# A walk through side-chain swaps in a nanobody against an antitoxin domain

The target was the antitoxin Xre/MbcA/ParS-like toxin-binding domain-containing protein from Bacteroidota.

Target sequence: MSKKFILEEPAIAYNILDDKDAYSLIYAIKKGIKYTFFEQLSKLGPFTSRDWSGFLHLSERSMQRYKKDGGIFGTVSSEKIVEITMLYKYGVSVFGEKQKFDSWLNIKNVALGGIKPKELLDTSFGIGLIKDELSNIEYGVLA

Starting nanobody, numbered sequentially along its chain: DVQLQASGGGSVQAGGSLRLSCVASQNILELATVGWYRQVPGSQRERVALIILVMLIYAGSVEGRFTISRDNAKNSIYLQMNNLKPEDSAVYYCRARLRYDYWGQGTQVTVSS

Structure prediction before any mutation:
């Protein structure tokens, strides 16, 4: 019988996870994401291998080595993989359609300083800006 | 405005098998965190199996006996339950979380000794 953990925080950001799911993700991140799992996750979104190389701060050669060897990403890269994937899933739900969100990611955005939103995914601060903008779109902060 | 419909429950002898199905009214399951939960009267609902970011997670009491799967073409998730035990008797609920938290209405599983 699984045990319920009681956490006061942070039901958070995406309205997507309960506390048990969050702990399961943390555990998976600490063990490391296998390349084969990453490969499945990467097919959900519009990001190229070069995009992911940038998001994870790994050379394309390193990425090819993980693929060839069936490697396991380190904790930092694994956290980024999970974080970006969860953000992508939330964004699709906010826009209602994958194609709409994919287009939004790839079009220069004045609210985000005139750059493509996908270009912000290589830093934690940039990911935070995307989360904030998605929340603004979802809840209509300025009516 | 997604509805989940769970089915496939029933009565079975210990050691038997059942396969639960859960169909979503809209195509949301590919991106959703999906799972099966169960509840015995007077107890809290417990997580039995979960698919989160392509990872499969099982309660220890069912690991090796139960298998969760997802068929995106049919908008369905499944729970294959083998080697059933009386303590597996419960109402089983499917769950999908993406933007919102959706629950099926449940399907009764009864395992006789």
């Amino acid at each position: 019988m699984s045990k319920k953990f009681i956490l006061e925080e942070p039901a958070i950001a995406y309205n997507i996870l309960d506390d048990k799911d969050a702990y399961s993700l943390i555990y998976a991140i600490k063990k490391g994401i296998k390349y084969t799992f990453f490969e499945q996750l990467s097919k959900l979104g519009p990001f190229t291998s070069r995009d992911w190389s940038g998001f994870l701060h790994l050379s394309e050669r390193s990425m090819q080595r993980y693929k060839k060897d069936g490697g396991i990403f380190g904790t930092v890269s694994s956290e980024k993989i999970v974080e970006i994937t969860m953000l992508y899933k939330y964004g699709v739900s906010v826009f209602g359609e994958k194609q709409k969100f994919d287009s939004w990611l790839n079009i220069k955005n004045v609210a985000l300083g005139g750059i493509k939103p996908k270009e912000l995914l290589d830093t934690s601060f940039g990911i935070g800006l995307i989360k904030d903008e998605l929340s603004n779109i979802e809840y209509g902060v300025l009516a | 405005d997604v509805q989940l419909q769970a089915s496939g429950g029933g009565s079975v002898q210990a050691g038997g098998s059942l396969r639960l199905s859960c169909v979503a009214s809209q195509n949301i399951l590919e991106l959703a965190t999906v799972g099966w939960y169960r509840q015995v009267p007077g107890s809290q609902r417990e997580r039995v199996a979960l698919i989160i970011l392509v990872m499969l997670i099982y309660a220890g009491s069912v690991e090796g006996r139960f298998t969760i799967s997802r068929d995106n073409a049919k908008n369905s998730i499944y729970l294959q339950m083998n080697n059933l035990k009386p303590e597996d008797s419960a109402v089983y609920y499917c769950r999908a979380r993406l933007r919102y938290d959706y629950w099926g209405q449940g399907t009764q599983v009864t395992v006789s000794s």

Every structure, and every verdict on whether a swap strengthened, weakened or preserved binding, was computed rather than measured.

Variant 1. The binder first received Ala32→Ile/Met55→Tyr/Leu56→Ile. Ala32 in CDR1 grazed target Lys89; in CDR2, Met55 lay against target Ala28 and Phe37, while Leu56 had no stable partner. Predicted affinity diminished versus the starting design, which was kept. No reliable pose emerged, so it is only a guess that tyrosine was too bulky for the space flexible methionine had filled.

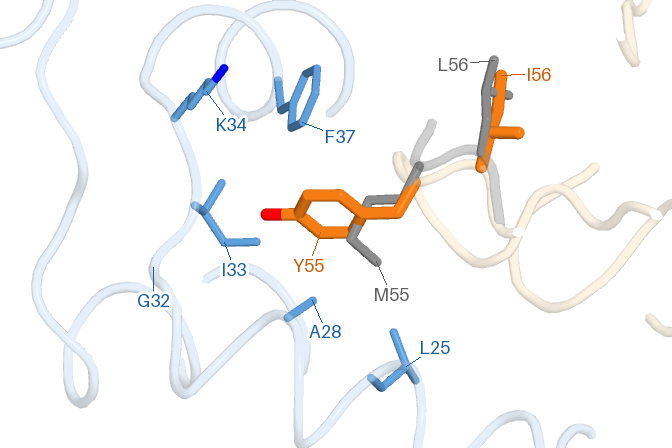
Met55→Tyr/Leu56→Ile overlaid on the earlier pose near target Ala28 and Phe37, with old side chains gray, new ones orange and target residues blue. Throughout, dashed lines are the polar contacts of just the one model drawn; only those that persist from model to model count as bonds in the text.

Variant 2. Glu30→Leu/Ile57→Leu/Tyr100→Gly changed one residue in each CDR; the originals lightly touched target Leu44, Ser24 and Glu138, respectively. The binder was predicted to end up binding worse, and the swaps were dropped. It could not be placed with confidence, and such faint original contacts do not explain the loss.

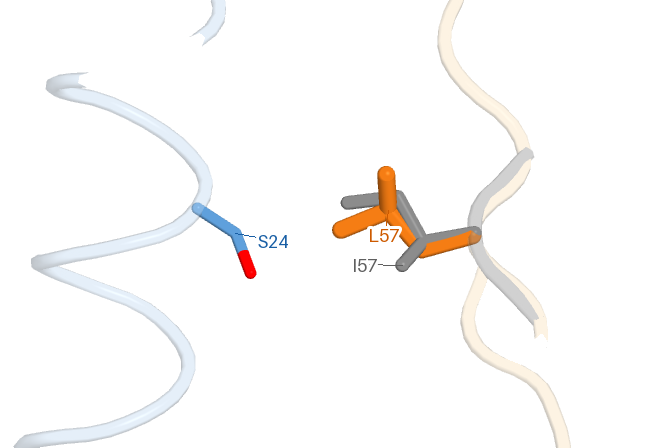
Ile57→Leu overlaid on the earlier pose beside target Ser24.

Variant 3. Next came Glu30→Asp/Ala32→Ile/Ile52→Leu. Glu30 and Ala32 skimmed target Leu44 and Lys89, respectively, and Ile52 in CDR2 rested on target Asp21 and Leu25. With these swaps, binding was expected to improve, making this the best design so far. Ile32 packed against target Ile16, Met86 and Lys89, Leu52 kept the old partners, and Asp30 stayed peripheral. Binder Leu29 gained a backbone hydrogen bond to target Lys89 and binder Thr33 a hydrogen bond to target Asp21, although binder Leu31 lost its packing. Isoleucine plausibly filled hydrophobic space beyond alanine's reach, but it was not tested alone.

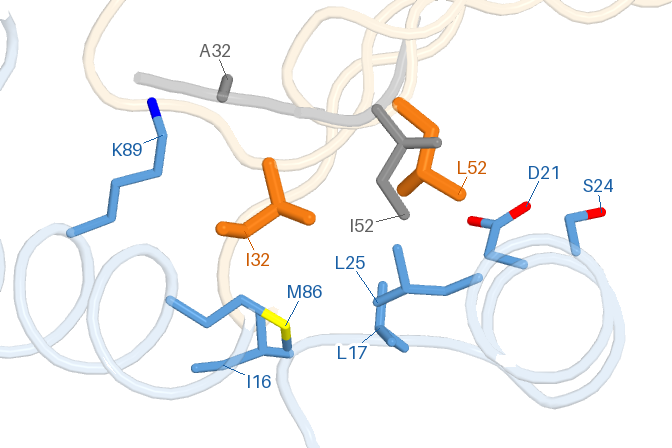
Ile52→Leu/Ala32→Ile among target Ile16, Asp21, Leu25, Met86 and Lys89.

Variant 4. Leu31→Tyr/Ile57→Val was made on that design, where Leu31 formed a backbone hydrogen bond to target Lys89 and Ile57 brushed target Ser24. The pair gave an improved computed affinity and was carried forward. Both contacts persisted, and binder Leu53 gained packing against target Val82. Since a backbone bond needs no particular side chain, the benefit may have come indirectly, from how the loops settled.

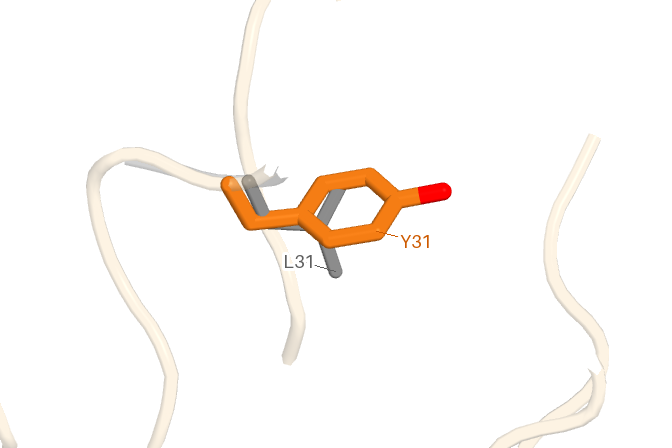
Leu31→Tyr, with no target residue near enough to be drawn.

Variant 5. Asp30→Trp/Tyr31→His/Leu98→Phe altered three neighbors of target Lys89: Asp30 grazed it, Tyr31 bonded to it through the backbone, and Leu98 in CDR3 leaned on it. Modelled affinity fell below that of the best design so far. Trp30 spread over a patch including target Leu44, Tyr88 and Val92, His31 kept the bond, and Phe98 met target Ile16, Tyr90 and Ser93. However, binder Arg95 lost its salt bridge to target Asp21, and binder Arg99 a hydrogen bond to target Ser93. The large rings may have added packing at the expense of polar contacts.

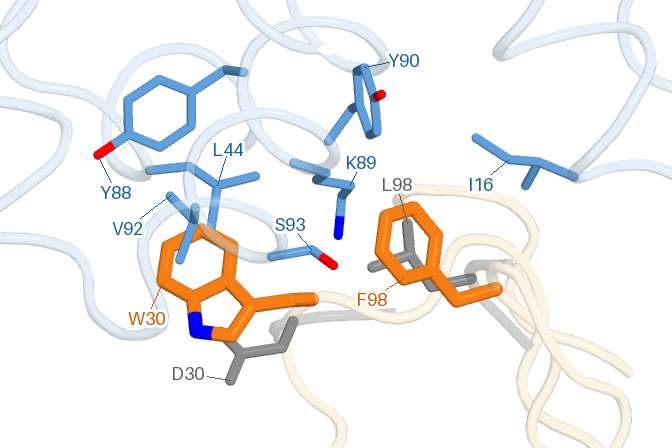
Leu98→Phe/Asp30→Trp with target Ile16, Leu44, Lys89, Tyr90 and Ser93.

Variant 6. Tyr31→Phe/Ile32→Ala/Leu52→Ile followed. Tyr31 held its backbone bond, Ile32 sat against target Ile16, Met86 and Lys89, and Leu52 against target Asp21, Ser24 and Leu25. In the prediction, the binder ended up binding far worse, with no trustworthy pose. Two of these swaps undid changes from variant 3, suggesting that Ile32, Leu52 or both mattered.

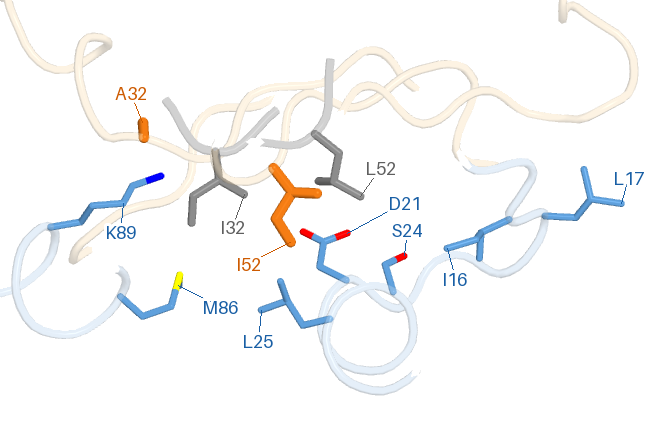
Leu52→Ile/Ile32→Ala near target Ile16, Asp21, Leu25, Met86 and Lys89.

Variant 7. Tyr31→Leu/Ile32→Asn/Val57→Ile reversed variant 4, beside target Lys89 and Ser24, and put an amide where Ile32 met target Ile16, Met86 and Lys89. Binding was expected to weaken. Leu31 packed against target Lys89 and Val92, but Asn32 only skimmed that lysine; the binder shifted, and its Leu29 and Thr33 lost their hydrogen bonds. Polar asparagine, like small alanine, probably served this greasy patch less well than isoleucine.

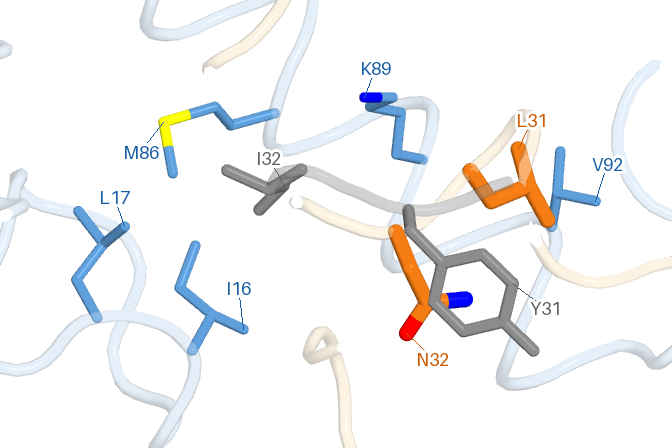
Ile32→Asn/Tyr31→Leu with target Ile16, Met86, Lys89 and Val92.

Variant 8. Leu56→Ile/Arg97→Phe paired a CDR2 residue lacking any lasting contact with a CDR3 arginine that lay against target Asp18. Computed affinity was severely compromised. Phe97 settled on target Ile16 and Leu17, Ile56 still had no partner, and the pose moved. Isoleucine branches close to the backbone and might have disturbed CDR2, but the contacts did not show which swap was responsible.

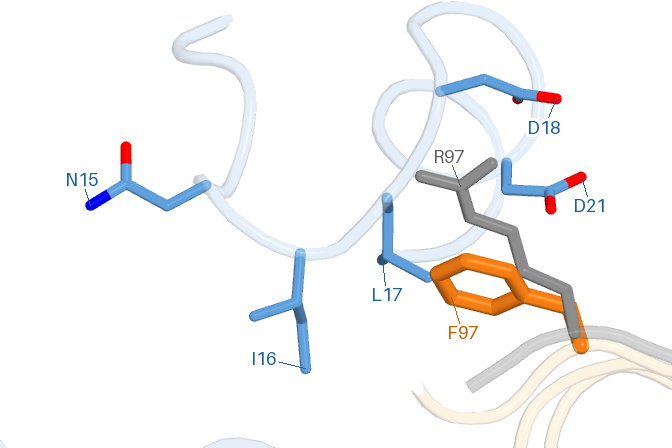
Arg97→Phe beside target Ile16, Leu17 and Asp18.

Variant 9. Tyr31→Leu/Leu52→Phe/Arg97→His replaced residues that respectively contacted target Lys89, the target patch of Asp21, Ser24 and Leu25, and target Asp18. Predicted affinity dropped far below that of the best design so far. There was no dependable pose to inspect, though a rigid ring at binder position 52 could have crowded the target helix.

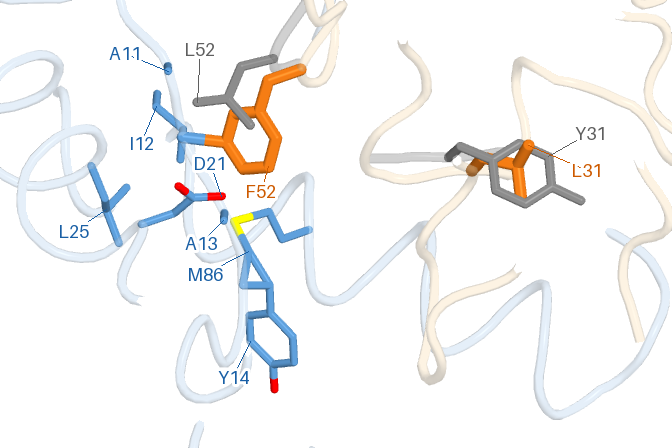
Leu52→Phe/Tyr31→Leu with target Tyr14, Asp21, Leu25 and Met86.

Variant 10. In Leu50→Asn/Arg97→Ser/Leu98→Ile, the outgoing Leu50 of CDR2 had brushed target Asp21, while Arg97 and Leu98 had rested on target Asp18 and Lys89. As modelled, the binder ended up binding worse. Asn50 hydrogen-bonded to target Asp21 and Ile98 packed against target Lys89 and Ser93, but Ser97 hardly reached target Ile16. Losing a large side chain at position 97 may have outweighed the gains.

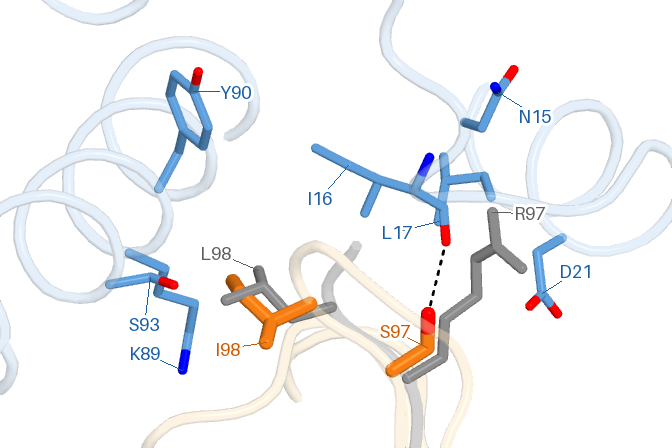
Leu98→Ile/Arg97→Ser near target Ile16, Leu17, Lys89 and Ser93.

Variant 11. Tyr31→Phe/Arg97→Phe/Leu98→Val was again built on variant 4, where Tyr31 and Leu98 contacted target Lys89 and Arg97 target Asp18. Binding was predicted to improve, and this became the best design so far. Phe31 kept the backbone bond, Phe97 covered target Ile16 and Leu17, and Val98 met target Lys89 and Ser93. Binder Arg99 gained packing against target Ser93 and Val94 and a hydrogen bond to that serine's backbone. Target Asp18 lost a salt bridge with binder Arg95, but also an unfavorable neighbor in binder Asp101. Compact valine perhaps let CDR3 seat more closely. Phe97 had also appeared in variant 8, so the accompanying swaps evidently mattered.

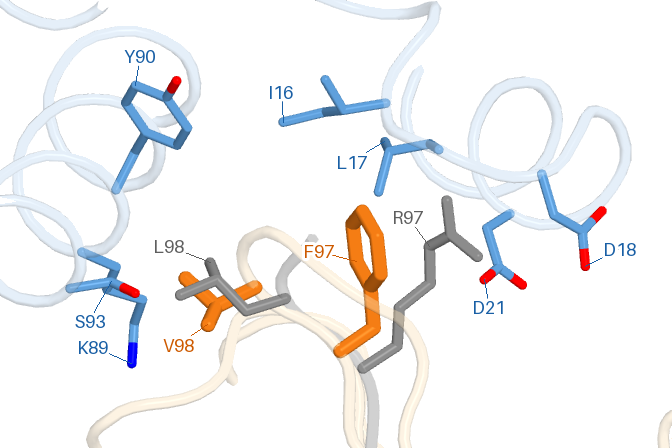
Leu98→Val/Arg97→Phe among target Ile16, Leu17, Asp18, Lys89 and Ser93.

Variant 12. Asp30→Ser/Leu50→Asp/Phe97→Ser changed two residues in light contact with target Lys89 and Asp21, plus the ring on target Ile16 and Leu17. The swaps gave a greatly reduced computed affinity. Ser30 remained marginal, Ser97 held no contact, and Asp50 sat near target Asp21. The pose shifted, and binder framework residue Arg47 lost hydrogen bonds to target Lys20 and Ser24. Repulsion between carboxylates and lost hydrophobic packing probably both contributed.

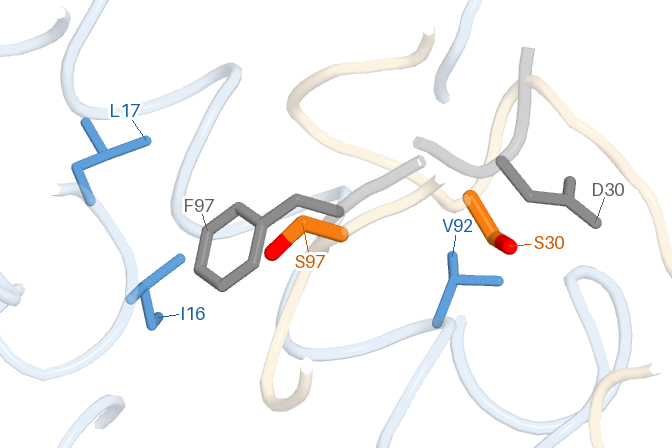
Phe97→Ser/Asp30→Ser with target Ile16, Leu17 and Val92.

Variant 13. Val57→Gly/Arg95→Leu replaced a valine now packed against target Ser24 and a CDR3 arginine salt-bridged to target Asp21. Predicted affinity diminished versus variant 11. Leu95 found no stable partner, and in a displaced pose Gly57 skimmed target Phe5, Ile6 and Leu7, while binder Leu53 left target Val82. The missing charge pair was a likely cause, though glycine may also have loosened CDR2.

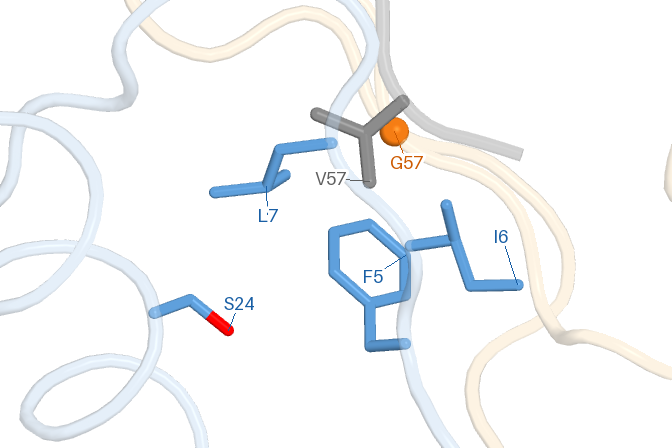
Val57→Gly with target Phe5, Ile6, Leu7 and Ser24.

Variant 14. Leu29→Trp/Phe97→Tyr/Arg99→Lys came next. Leu29 in CDR1 contacted target Leu44 and Lys89, Phe97 covered target Ile16 and Leu17, and Arg99 in CDR3 lay along target Tyr90, Ser93 and Val94, salt-bridged to target Glu138. The binder was computed to bind worse. Trp29 added no contacts, and Tyr97 traded target Ile16 for Asn15. Lys99 kept the salt bridge but lost target Val94 and one hydrogen bond to target Ser93. Charge alone may not substitute for arginine's broad, hydrogen-bonding guanidinium group.

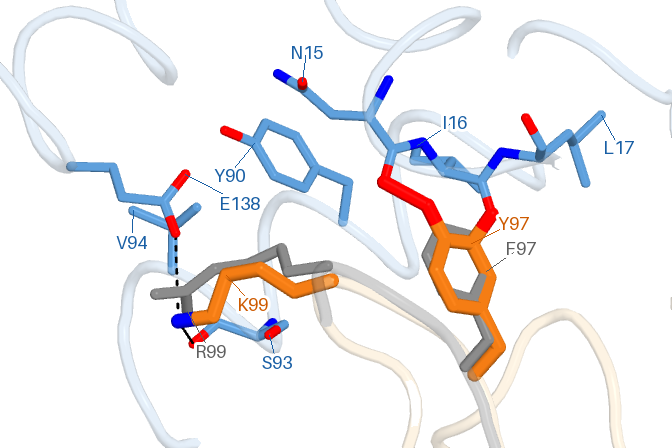
Arg99→Lys/Phe97→Tyr near target Asn15, Ile16, Ser93, Val94 and Glu138.

Variant 15. Leu29→Val/Thr33→His/Arg99→Glu changed the leucine on target Leu44, a CDR1 threonine grazing target Leu17 and Asp21, and the arginine paired with target Glu138. Binding was expected to weaken sharply. No convincing pose was found, but turning a salt bridge into two facing acids is a plausible explanation.

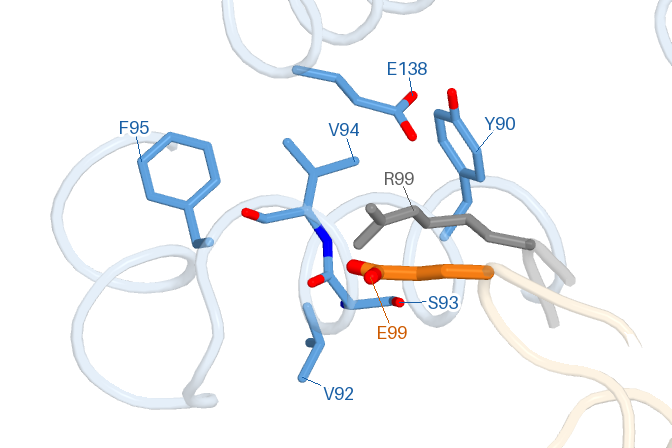
Arg99→Glu overlaid on the earlier pose near target Tyr90, Ser93, Val94 and Glu138.

Variant 16. Leu53→Tyr/Phe97→Leu involved two hydrophobic contacts: Leu53 in CDR2 nestled against target Val82, Met86 and Lys89, and Phe97 against target Ile16 and Leu17. Modelled affinity was heavily compromised, and the binder's placement became uncertain. Tyrosine may have been too large and polar for the first site, or leucine a poor replacement for the ring at the second.

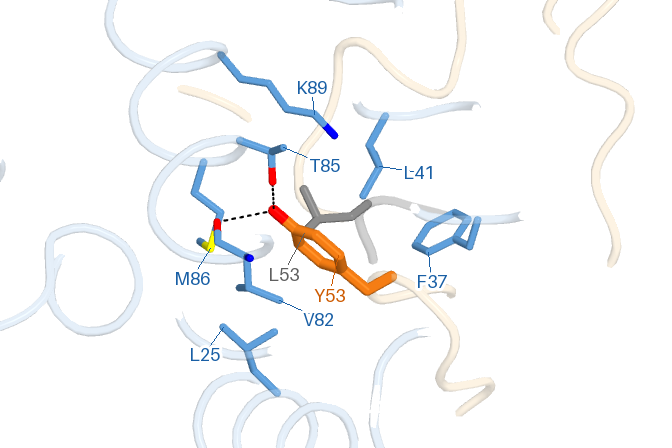
Leu53→Tyr among target Leu25, Leu41, Val82, Met86 and Lys89.

Variant 17. Leu52→Tyr/Leu53→His/Val57→Ile lay entirely in CDR2, where Leu52 touched target Ser24 and Leu25, Leu53 the site around target Met86, and Val57 target Ser24. Predicted affinity fell far below that of the best design so far. The binder adopted a different pose, with Tyr52 hydrogen-bonded to target Trp104 and Glu133, Ile57 on target Phe95, and His53 unengaged. The original surface probably could not accommodate polar rings in place of the two leucines.

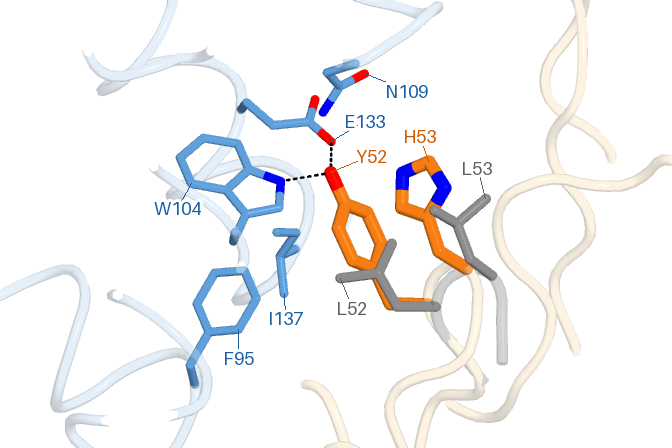
Leu52→Tyr/Leu53→His near target Phe95, Trp104, Glu133 and Ile137, with the earlier binder superimposed on the variant.

The best design overall was variant 11, which accumulated Glu30→Asp/Leu31→Phe/Ala32→Ile/Ile52→Leu/Ile57→Val/Arg97→Phe/Leu98→Val. It was predicted to bind far better than the starting nanobody, with moderate confidence in its modelled interface.

Final sequence: DVQLQASGGGSVQAGGSLRLSCVASQNILDFITVGWYRQVPGSQRERVALILLVMLVYAGSVEGRFTISRDNAKNSIYLQMNNLKPEDSAVYYCRAFVRYDYWGQGTQVTVSS

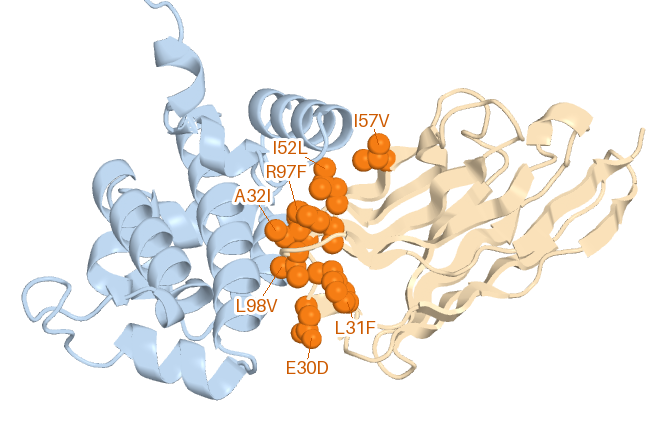
The whole final complex, with the target pale blue, the binder pale orange and side chains that differ from the start as orange spheres.

Against this target, the predictions favored medium-sized aliphatic side chains on the helices: Ile32 and Leu53 by target Met86 and Lys89, Leu52 by target Leu25, and compact Val57 and Val98 by target Ser24 and Ser93. Binder Val54 and Met55 covered target Phe37, Leu29 covered target Leu44, and Phe97 suited target Ile16 and Leu17 in the company of Phe31 and Val98. Binder positions 29 and 31 held target Lys89 through backbone hydrogen bonds. The target's acids were best met with arginine: Arg47 and Arg95 at target Asp21, and Arg99 at target Glu138.

The predictions disfavored designs with acids facing those carboxylates, rings at binder positions 52 or 53, alanine or asparagine at 32, serine at 97, or isoleucine at 56. Added bulk also fared poorly when polar contacts were lost with it. Because the swaps always came in groups, each single-position preference remains an inference.